A Nanobody Against a DUF4252 Domain-Containing Protein

The target was a DUF4252 domain-containing protein from Candidatus Marinimicrobia, and the sequence shown may be only one domain of it. The binder was a nanobody, a single antibody domain that meets its target mainly through three loops, CDR1, CDR2 and CDR3. Both the structures and the binding outcomes described here were computed from modelled complexes, not measured at the bench. Residues are numbered sequentially along each chain as shown, not by an antibody scheme.

Target sequence: MKNKRLINLSILLLVLLFSNATQANEFAFFNNVQKVFRTQGLHVSYDHMKFVQEGEKRHFMLTLESRRTDIDRVMLVGFYASGIAIQRTNENVDGVNISLTISRKDDERILISAKTKDILSLLNKKISTNQFVSSKVSWY
Starting design: DVQLQESGGGLVQAGGSLRLSCAASGSLSGFLTVGWWRQAPGKEREFVARILAGGLTYLADSVKGRFTISIDSAENTLALQMNRLKPEDTAVYYCFAALVDEYWGQGTQVTVSS

Backbone model:
């Protein structure tokens, strides 16, 4: 005769362990993003980073601020940081979305996306930065 | 681990020119940013110039039109051409390279006499 209390407690312990592991893995990912931002003299808070699941695809979302004259740098830092975090963690990420709020302009927001495979090709020097920006980045 | 070594510093009269060079023990193309910072006596270290991956260049307002930053990929060196130097440009100049980690050179002294 099975002990239903012991089985239920074991299930609860497994749920707690999975939750802690999931949260720790996300912190490792976000910490890697922050490390790259820091070396570039930029900062992104954990509140501005999240994963979004859309059907079978999982995206990493960054919310950033930029001056208009600095958009290209902030975008490249965002994609490089995301790519480094993907390489260093076990997170399944199909693409990266960046929401840029433009400083000194109310209501202006730029959405930028790229597929993980193209970001990794950039990091591995299989495509040039100009090819990445011109042909692999989507602007909305 | 990457080591950066600056050269080309020295004493120059105001209005003169100087070219700084930075040799790297690893490929400079592996970094997101390479550049130059400077520190004058009694002041905080300040940004001078940087190159992002893809060749985008950025210069501090105080040096725009006077300084040029470049990479020689064949020699794996970063250069800073400094023209129309002013006494205010007197500082220790540091080579900088970063992606996940930051790497700094030991610095080279630039002194501009009036």
């Amino acid at each position: 005769m099975k002990n239903k209390r012991l089985i239920n407690l074991s299930i609860l312990l497994l749920v707690l362990l999975f939750s802690n592991a999931t949260q720790a893995n996300e912190f490792a990912f976000f910490n890697n993003v922050q490390k790259v931002f820091r070396t570039q003299g930029l900062h992104v808070s954990y509140d501005h980073m999240k994963f979004v699941q859309e059907g079978e695809k999982r995206h990493f979302m960054l919310t950033l601020e930029s001056r208009r004259t600095d958009i290209d740098r902030v975008m490249l830092v965002g994609f490089y940081a995301s790519g480094i975090a993907i390489q260093r963690t076990n997170e399944n990420v199909d693409g990266v979305n960046i929401s840029l709020t433009i400083s000194r302009k109310d209501d202006e927001r730029i959405l930028i996306s790229a597929k993980t495979k193209d970001i990794l090709s950039l990091l591995n020097k299989k495509i040039s930065t100009n090819q990445f920006v011109s042909s692999k980045v989507s602007w909305y | 681990d990457v080591q950066l070594q600056e050269s080309g510093g020295g004493l120059v009269q105001a209005g003169g020119s100087l070219r700084l060079s930075c040799a790297a023990s690893g490929s400079l193309s592996g970094f997101l940013t390479v550049g130059w910072w400077r520190q004058a006596p009694g002041k905080e270290r300040e940004f001078v110039a940087r190159i992002l991956a893809g060749g985008l260049t950025y210069l501090a307002d105080s040096v725009k039109g006077r300084f040029t930053i470049s990479i020689d990929s064949a020699e794996n060196t970063l250069a800073l051409q400094m023209n129309r130097l002013k006494p205010e440009d007197t500082a220790v100049y540091y080579c900088f390279a970063a992606l996940v980690d930051e790497y700094w050179g030991q610095g080279t002294q630039v002194t501009v006499s009036s």

In its modelled pose, the starting nanobody sat on a largely helical face of the target. CDR1 placed Leu32 against the target's Gln40, Val77 and Tyr80, while Ser29 and Thr33 hydrogen-bonded to Lys125 and Gln40. In CDR2, Leu52 and Tyr58 lay against the target's Arg73, and Leu56 against Asp72; the binder's Arg50 sat close to Arg73, two like charges side by side. In CDR3, the backbones of Ala98 and Leu99 hydrogen-bonded to Gln40 and Thr39. The side chain of Leu99 rested on Tyr80, Val100 met Lys35, Ile84 and Arg88, and Glu102 touched Thr39.

1. The first edit was Gly30Asn, in CDR1. Glycine has no side chain, and Gly30 made only slight contact with the target's Lys125. The Gly30Asn variant was a keeper, predicted to bind the target better, and it became the running best. Asn30 now hydrogen-bonded to Lys125. The likely reason is that a polar side chain gave this charged residue a partner that glycine could not.

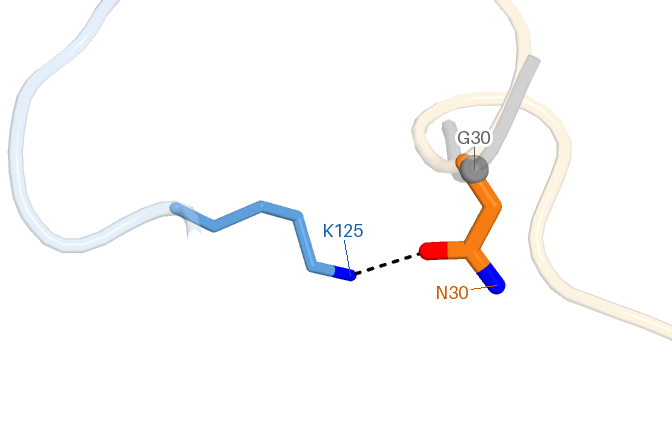
Gly30Asn in CDR1, with the old side chain in gray, the new one in orange and the target's Lys125 in blue. These views use one predicted model apiece and draw its polar contacts as dashes; the description keeps to bonds found in a majority of the models.

2. Next came Ala53Tyr, in CDR2. Ala53 was a small residue lying lightly near the target's Leu76, Tyr80 and Thr129. Introduced into the running best, Ala53Tyr produced a large predicted loss in binding to the target, and the edit was dropped. The model gave no dependable placement for the variant, so its new contacts cannot be read. A plausible inference is that the far bulkier tyrosine did not fit where alanine had.

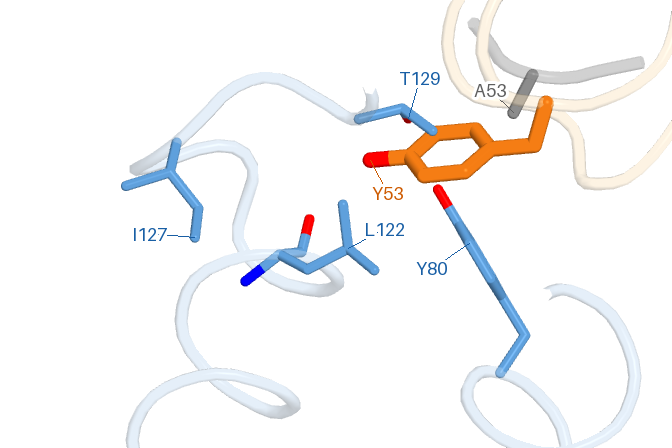
Ala53Tyr laid onto the earlier design's pose, with the target's Tyr80, Leu122, Ile127 and Thr129.

3. Leu52Gln changed another CDR2 position. Leu52 packed against the target's Arg73 and Leu76. Carrying Leu52Gln, the binder was probably a much weaker one than the running best, which stayed as it was. Gln52 kept the contact with Arg73 but lost Leu76, and elsewhere a salt bridge between the binder's Asp101 and the target's Lys35 disappeared. Glutamine is polar, and probably a poor substitute for leucine beside a greasy residue such as Leu76.

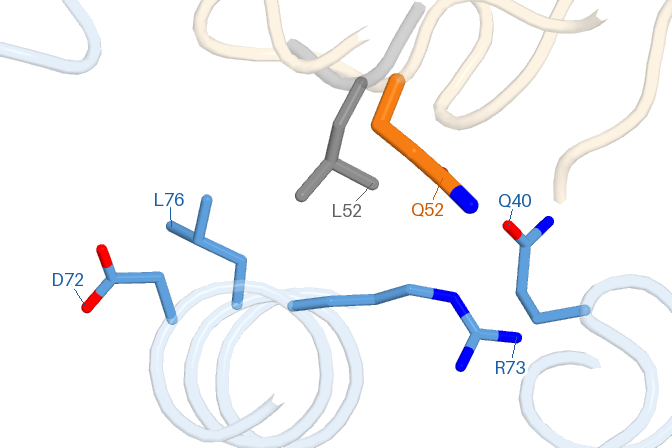
Leu52Gln in CDR2, with the target's Gln40, Asp72, Arg73 and Leu76.

4. Leu99Asp moved to CDR3. Leu99 hydrogen-bonded through its backbone to the target's Thr39, and its side chain packed against Tyr80 and Ile84. The Leu99Asp variant was dropped, as it was predicted to bind the target far worse. Asp99 kept the backbone bond but lost both side-chain contacts. The binder's Tyr58 gained a hydrogen bond to the backbone of Arg73, while Ala98 lost its bond to Gln40 and Asp101 its salt bridge with Lys35. The probable cause is a charged side chain placed where the target offered hydrophobic surface.

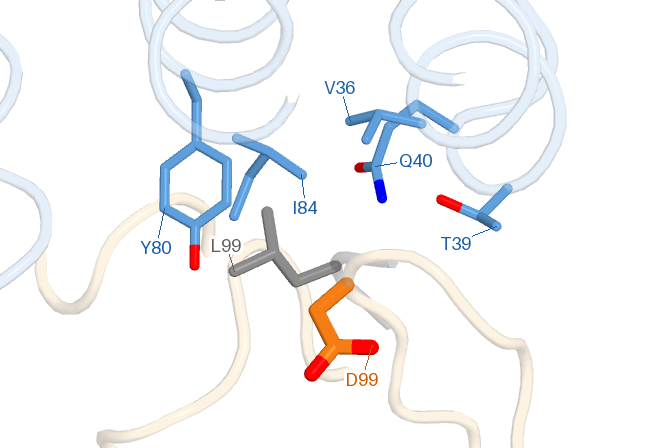
Leu99Asp in CDR3, with the target's Val36, Thr39, Gln40, Tyr80 and Ile84.

5. Leu52Val returned to the CDR2 position of trial 3, where Leu52 still packed against the target's Arg73 and Leu76. Introduced into the running best, Leu52Val produced a predicted gain in binding to the target, and it was carried forward. Val52 touched Arg73 but no longer Leu76, just as Gln52 had, so losing Leu76 cannot by itself explain the earlier setback. Valine differs from glutamine in staying hydrophobic, which may be what mattered. Nearby, the binder's Ala53 now packed on Tyr80 and Thr129 and hydrogen-bonded to Thr129 through its backbone, although Ala98, Leu99 and Val100 each gave up a packing contact, with Thr39, Tyr80 and Lys35 respectively.

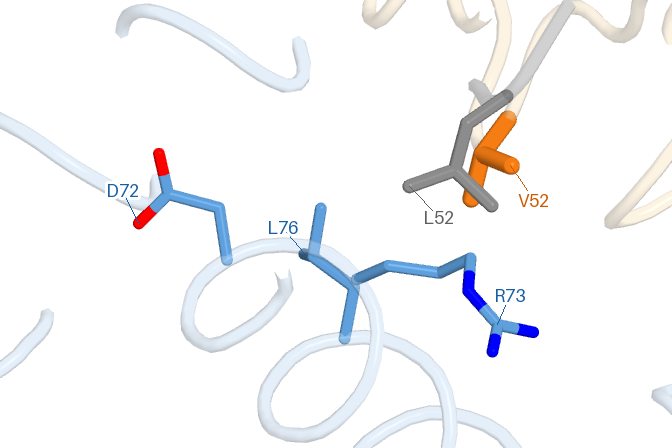
Leu52Val in CDR2, with the target's Asp72, Arg73 and Leu76.

6. Phe96Tyr lay at the start of CDR3, where Phe96 made only glancing contact with the target's Thr39. Carrying Phe96Tyr, the binder was probably no different from the running best, which was left unchanged. Tyr96 did form a hydrogen bond to the backbone of Thr39. Elsewhere, Ser29 regained a bond to Lys125, this time through its backbone, and Val100 again packed on Lys35. Why these additions brought no predicted benefit is not clear from the contacts.

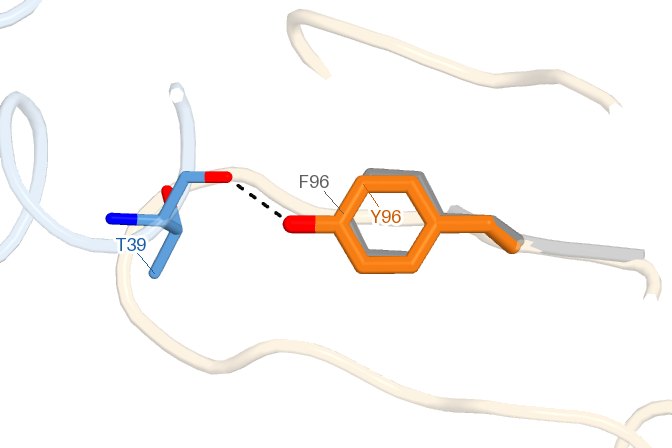
Phe96Tyr in CDR3, with the target's Thr39.

7. Leu99Phe tested a larger hydrophobic residue in CDR3. In the running best, Leu99 held its backbone bond to the target's Thr39 and packed on Ile84. The Leu99Phe variant was dropped, with far worse binding to the target predicted. No reliable pose emerged, so the fate of those contacts is unknown. Since phenylalanine is hydrophobic too, its bulk and flat aromatic shape are the likelier problem.

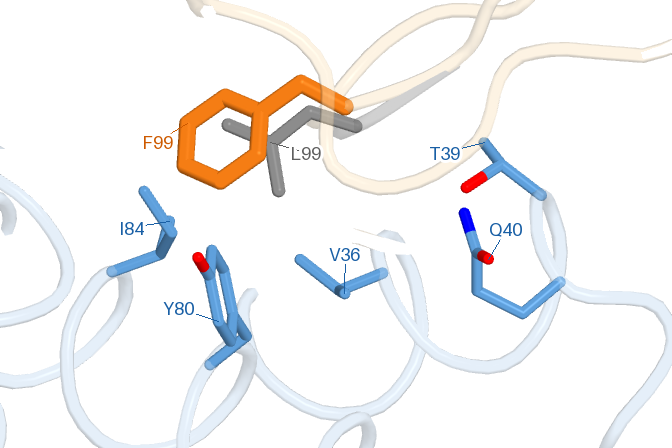
Leu99Phe laid onto the earlier design's pose, with the target's Val36, Thr39, Gln40, Tyr80 and Ile84.

8. Leu32Val trimmed a CDR1 side chain that packed against the target's Gln40, Val77 and Tyr80. Introduced into the running best, Leu32Val produced a large predicted loss in binding to the target, and Leu32 was retained. The modelled complex was too uncertain to show what Val32 touched. Valine is hydrophobic but smaller, so it may have filled this site less completely.

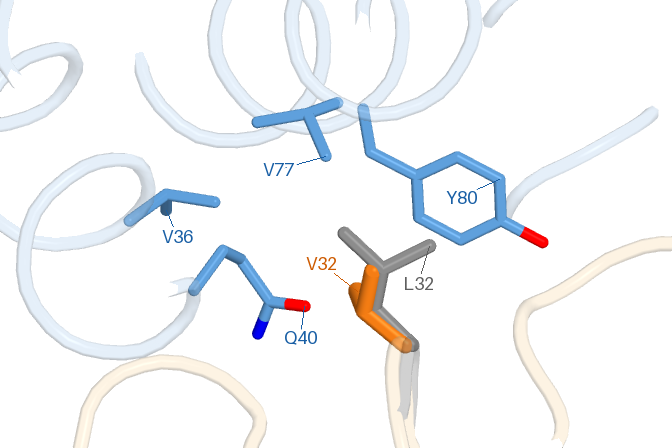
Leu32Val laid onto the earlier design's pose, with the target's Val36, Gln40, Val77 and Tyr80.

9. Ser29Thr, also in CDR1, exchanged one small hydroxyl-bearing residue for another. Ser29 came only lightly near the target's Lys125. Carrying Ser29Thr, the binder was probably no different from the running best, and the edit was not adopted. Thr29 made the same light approach to Lys125. Two side chains so alike in size and polarity might well be expected to behave alike.

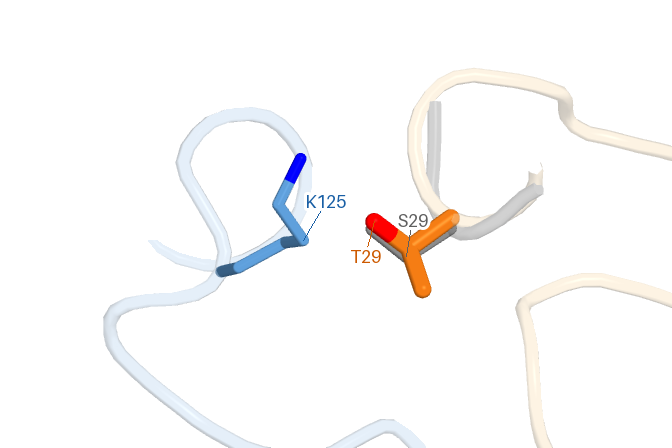
Ser29Thr in CDR1, with the target's Lys125.

10. Leu56Phe enlarged a CDR2 side chain that packed on the target's Asp72 and Leu76. The Leu56Phe variant brought no gain and no loss in predicted binding to the target, so the running best stood. Phe56 kept both contacts and added Thr129 and Val133, while the binder's Val52 regained Leu76. The larger aromatic ring evidently reached more of the target, but the contacts do not show why this failed to help.

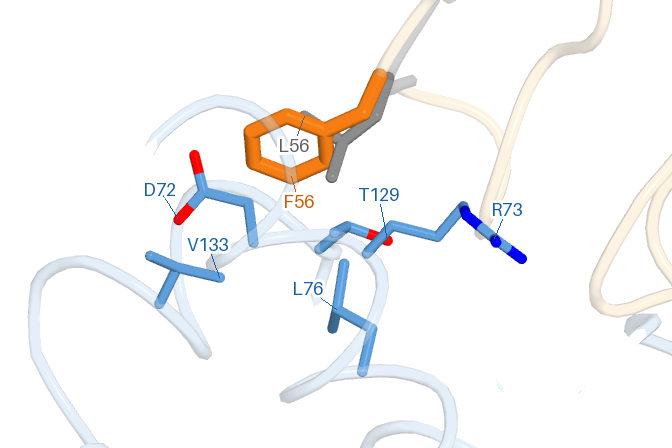
Leu56Phe in CDR2, with the target's Asp72, Arg73, Leu76, Thr129 and Val133.

11. Leu99Ala cut back the CDR3 side chain that packed on the target's Ile84, beside the backbone bond to Thr39. Introduced into the running best, Leu99Ala produced a large predicted loss in binding to the target, and it was dropped. The variant's pose could not be trusted, so no new contacts can be described. Alanine is much smaller than leucine and probably left too little hydrophobic surface here.

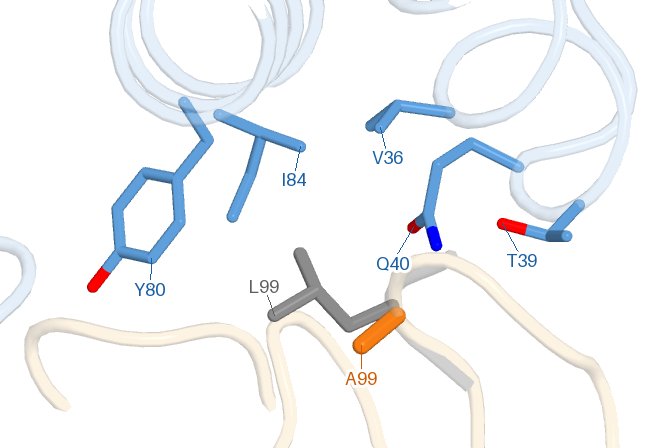
Leu99Ala laid onto the earlier design's pose, with the target's Val36, Thr39, Gln40, Tyr80 and Ile84.

12. Leu56Ile reshaped the CDR2 side chain resting on the target's Asp72 and Leu76. Carrying Leu56Ile, the binder was probably no different from the running best, which was kept. Ile56 stayed on Leu76 but exchanged Asp72 for Thr129. The binder's Val52 also touched Leu76, and Val100 touched Lys35. Isoleucine matches leucine in size and greasiness, which may be why the change was neutral.

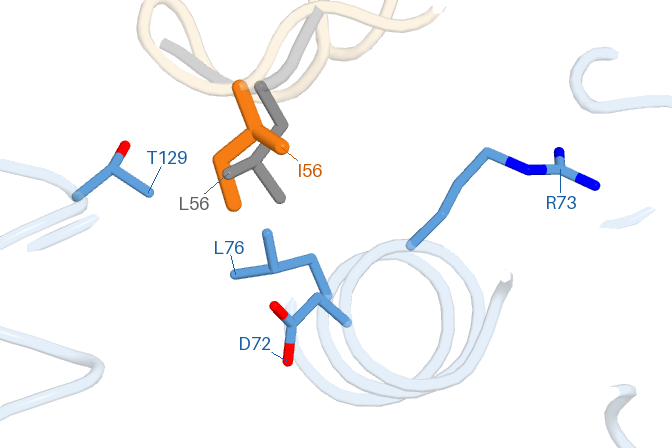
Leu56Ile in CDR2, with the target's Asp72, Arg73, Leu76 and Thr129.

13. Asp101Ser removed a negative charge from CDR3. In the running best, Asp101 only grazed the target's Thr39, though some earlier models had paired it with Lys35. The Asp101Ser variant was dropped, its binding to the target predicted to be far worse. It settled into no trustworthy pose. Losing a charge that could attract Lys35 is one possible reason, but the slight contact seen beforehand does not account for so large an effect.

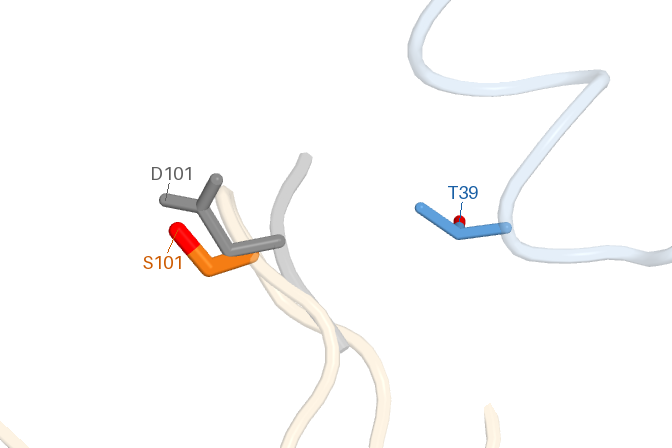
Asp101Ser laid onto the earlier design's pose, with the target's Thr39.

14. Leu99Ile made the subtlest change yet at this CDR3 position, where Leu99 bonded through its backbone to the target's Thr39 and packed on Ile84. Introduced into the running best, Leu99Ile produced a large predicted loss in binding to the target, and leucine stayed. Ile99 preserved both contacts, while the neighbouring Val100 exchanged Ile84 for Lys35. The contacts offer no clear explanation. Isoleucine has leucine's size but branches differently, so side-chain shape may matter here.

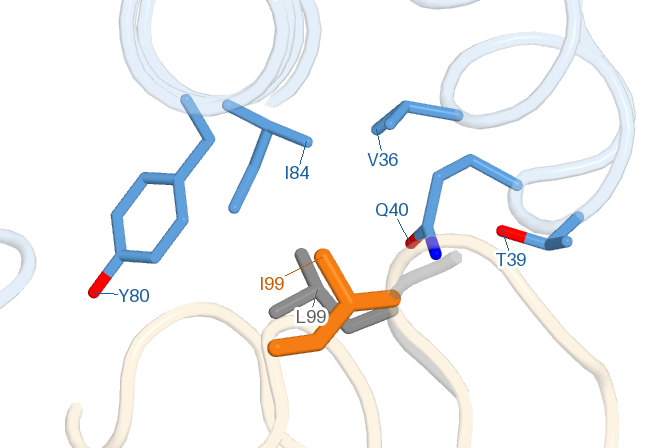
Leu99Ile in CDR3, with the target's Val36, Thr39, Gln40, Tyr80 and Ile84.

15. Gly55Glu gave a side chain to a CDR2 glycine that had no steady contact with the target. Carrying Gly55Glu, the binder was probably a stronger one than the running best, and the variant took its place. Glu55 packed on the target's Thr129 and Asn130 and hydrogen-bonded to both the side chain and the backbone of Asn130. A long polar side chain probably suited this polar loop, which glycine had left unused.

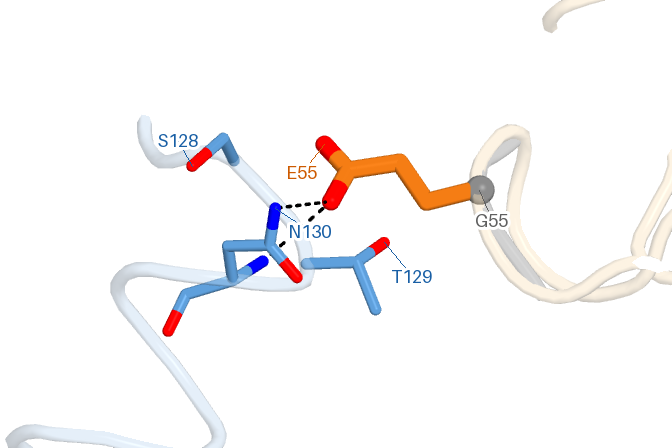
Gly55Glu in CDR2, with the target's Ser128, Thr129 and Asn130.

The overall best was this last variant, which carried Gly30Asn + Leu52Val + Gly55Glu and was predicted to bind far better than the starting design.

Final design: DVQLQESGGGLVQAGGSLRLSCAASGSLSNFLTVGWWRQAPGKEREFVARIVAGELTYLADSVKGRFTISIDSAENTLALQMNRLKPEDTAVYYCFAALVDEYWGQGTQVTVSS

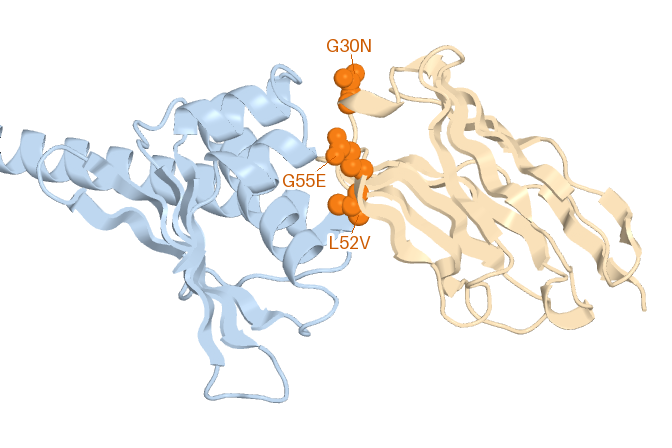
The whole final complex, with the target in pale blue, the binder in pale orange and the side chains that differ from the start as orange spheres.

What this target wants from a binder, so far as the predictions show, is a hydrophobic core with polar contacts around it. In CDR3, position 99 favored leucine alone: aspartate, phenylalanine, alanine and isoleucine were all predicted to be far worse, so neither hydrophobicity nor size is enough by itself. In CDR1, position 32 favored leucine over valine against Gln40, Val77 and Tyr80.

CDR2 was more varied. Position 52 favored a hydrophobic residue, valine above leucine, and disfavored glutamine. Position 56 accepted leucine, isoleucine or phenylalanine about equally, so extra contact there earned nothing. Position 53 favored small alanine over bulky tyrosine.

Around this core, the predictions favored polar side chains where glycine had left the target's loops unengaged: asparagine at position 30 for Lys125, and glutamate at position 55 for Asn130. They also favored keeping Asp101, though for less certain reasons. Serine or threonine served equally at position 29, as did phenylalanine or tyrosine at position 96.

Thr33, Tyr58, Ala98, Val100 and Glu102 also touched the target but were never varied, so their importance remains open. So does that of Arg50, whose charge sits close to the like charge of Arg73. The predictions advise against putting polar or charged groups into the hydrophobic core, crowding position 53, or altering Leu99 merely because a substitute looks similar.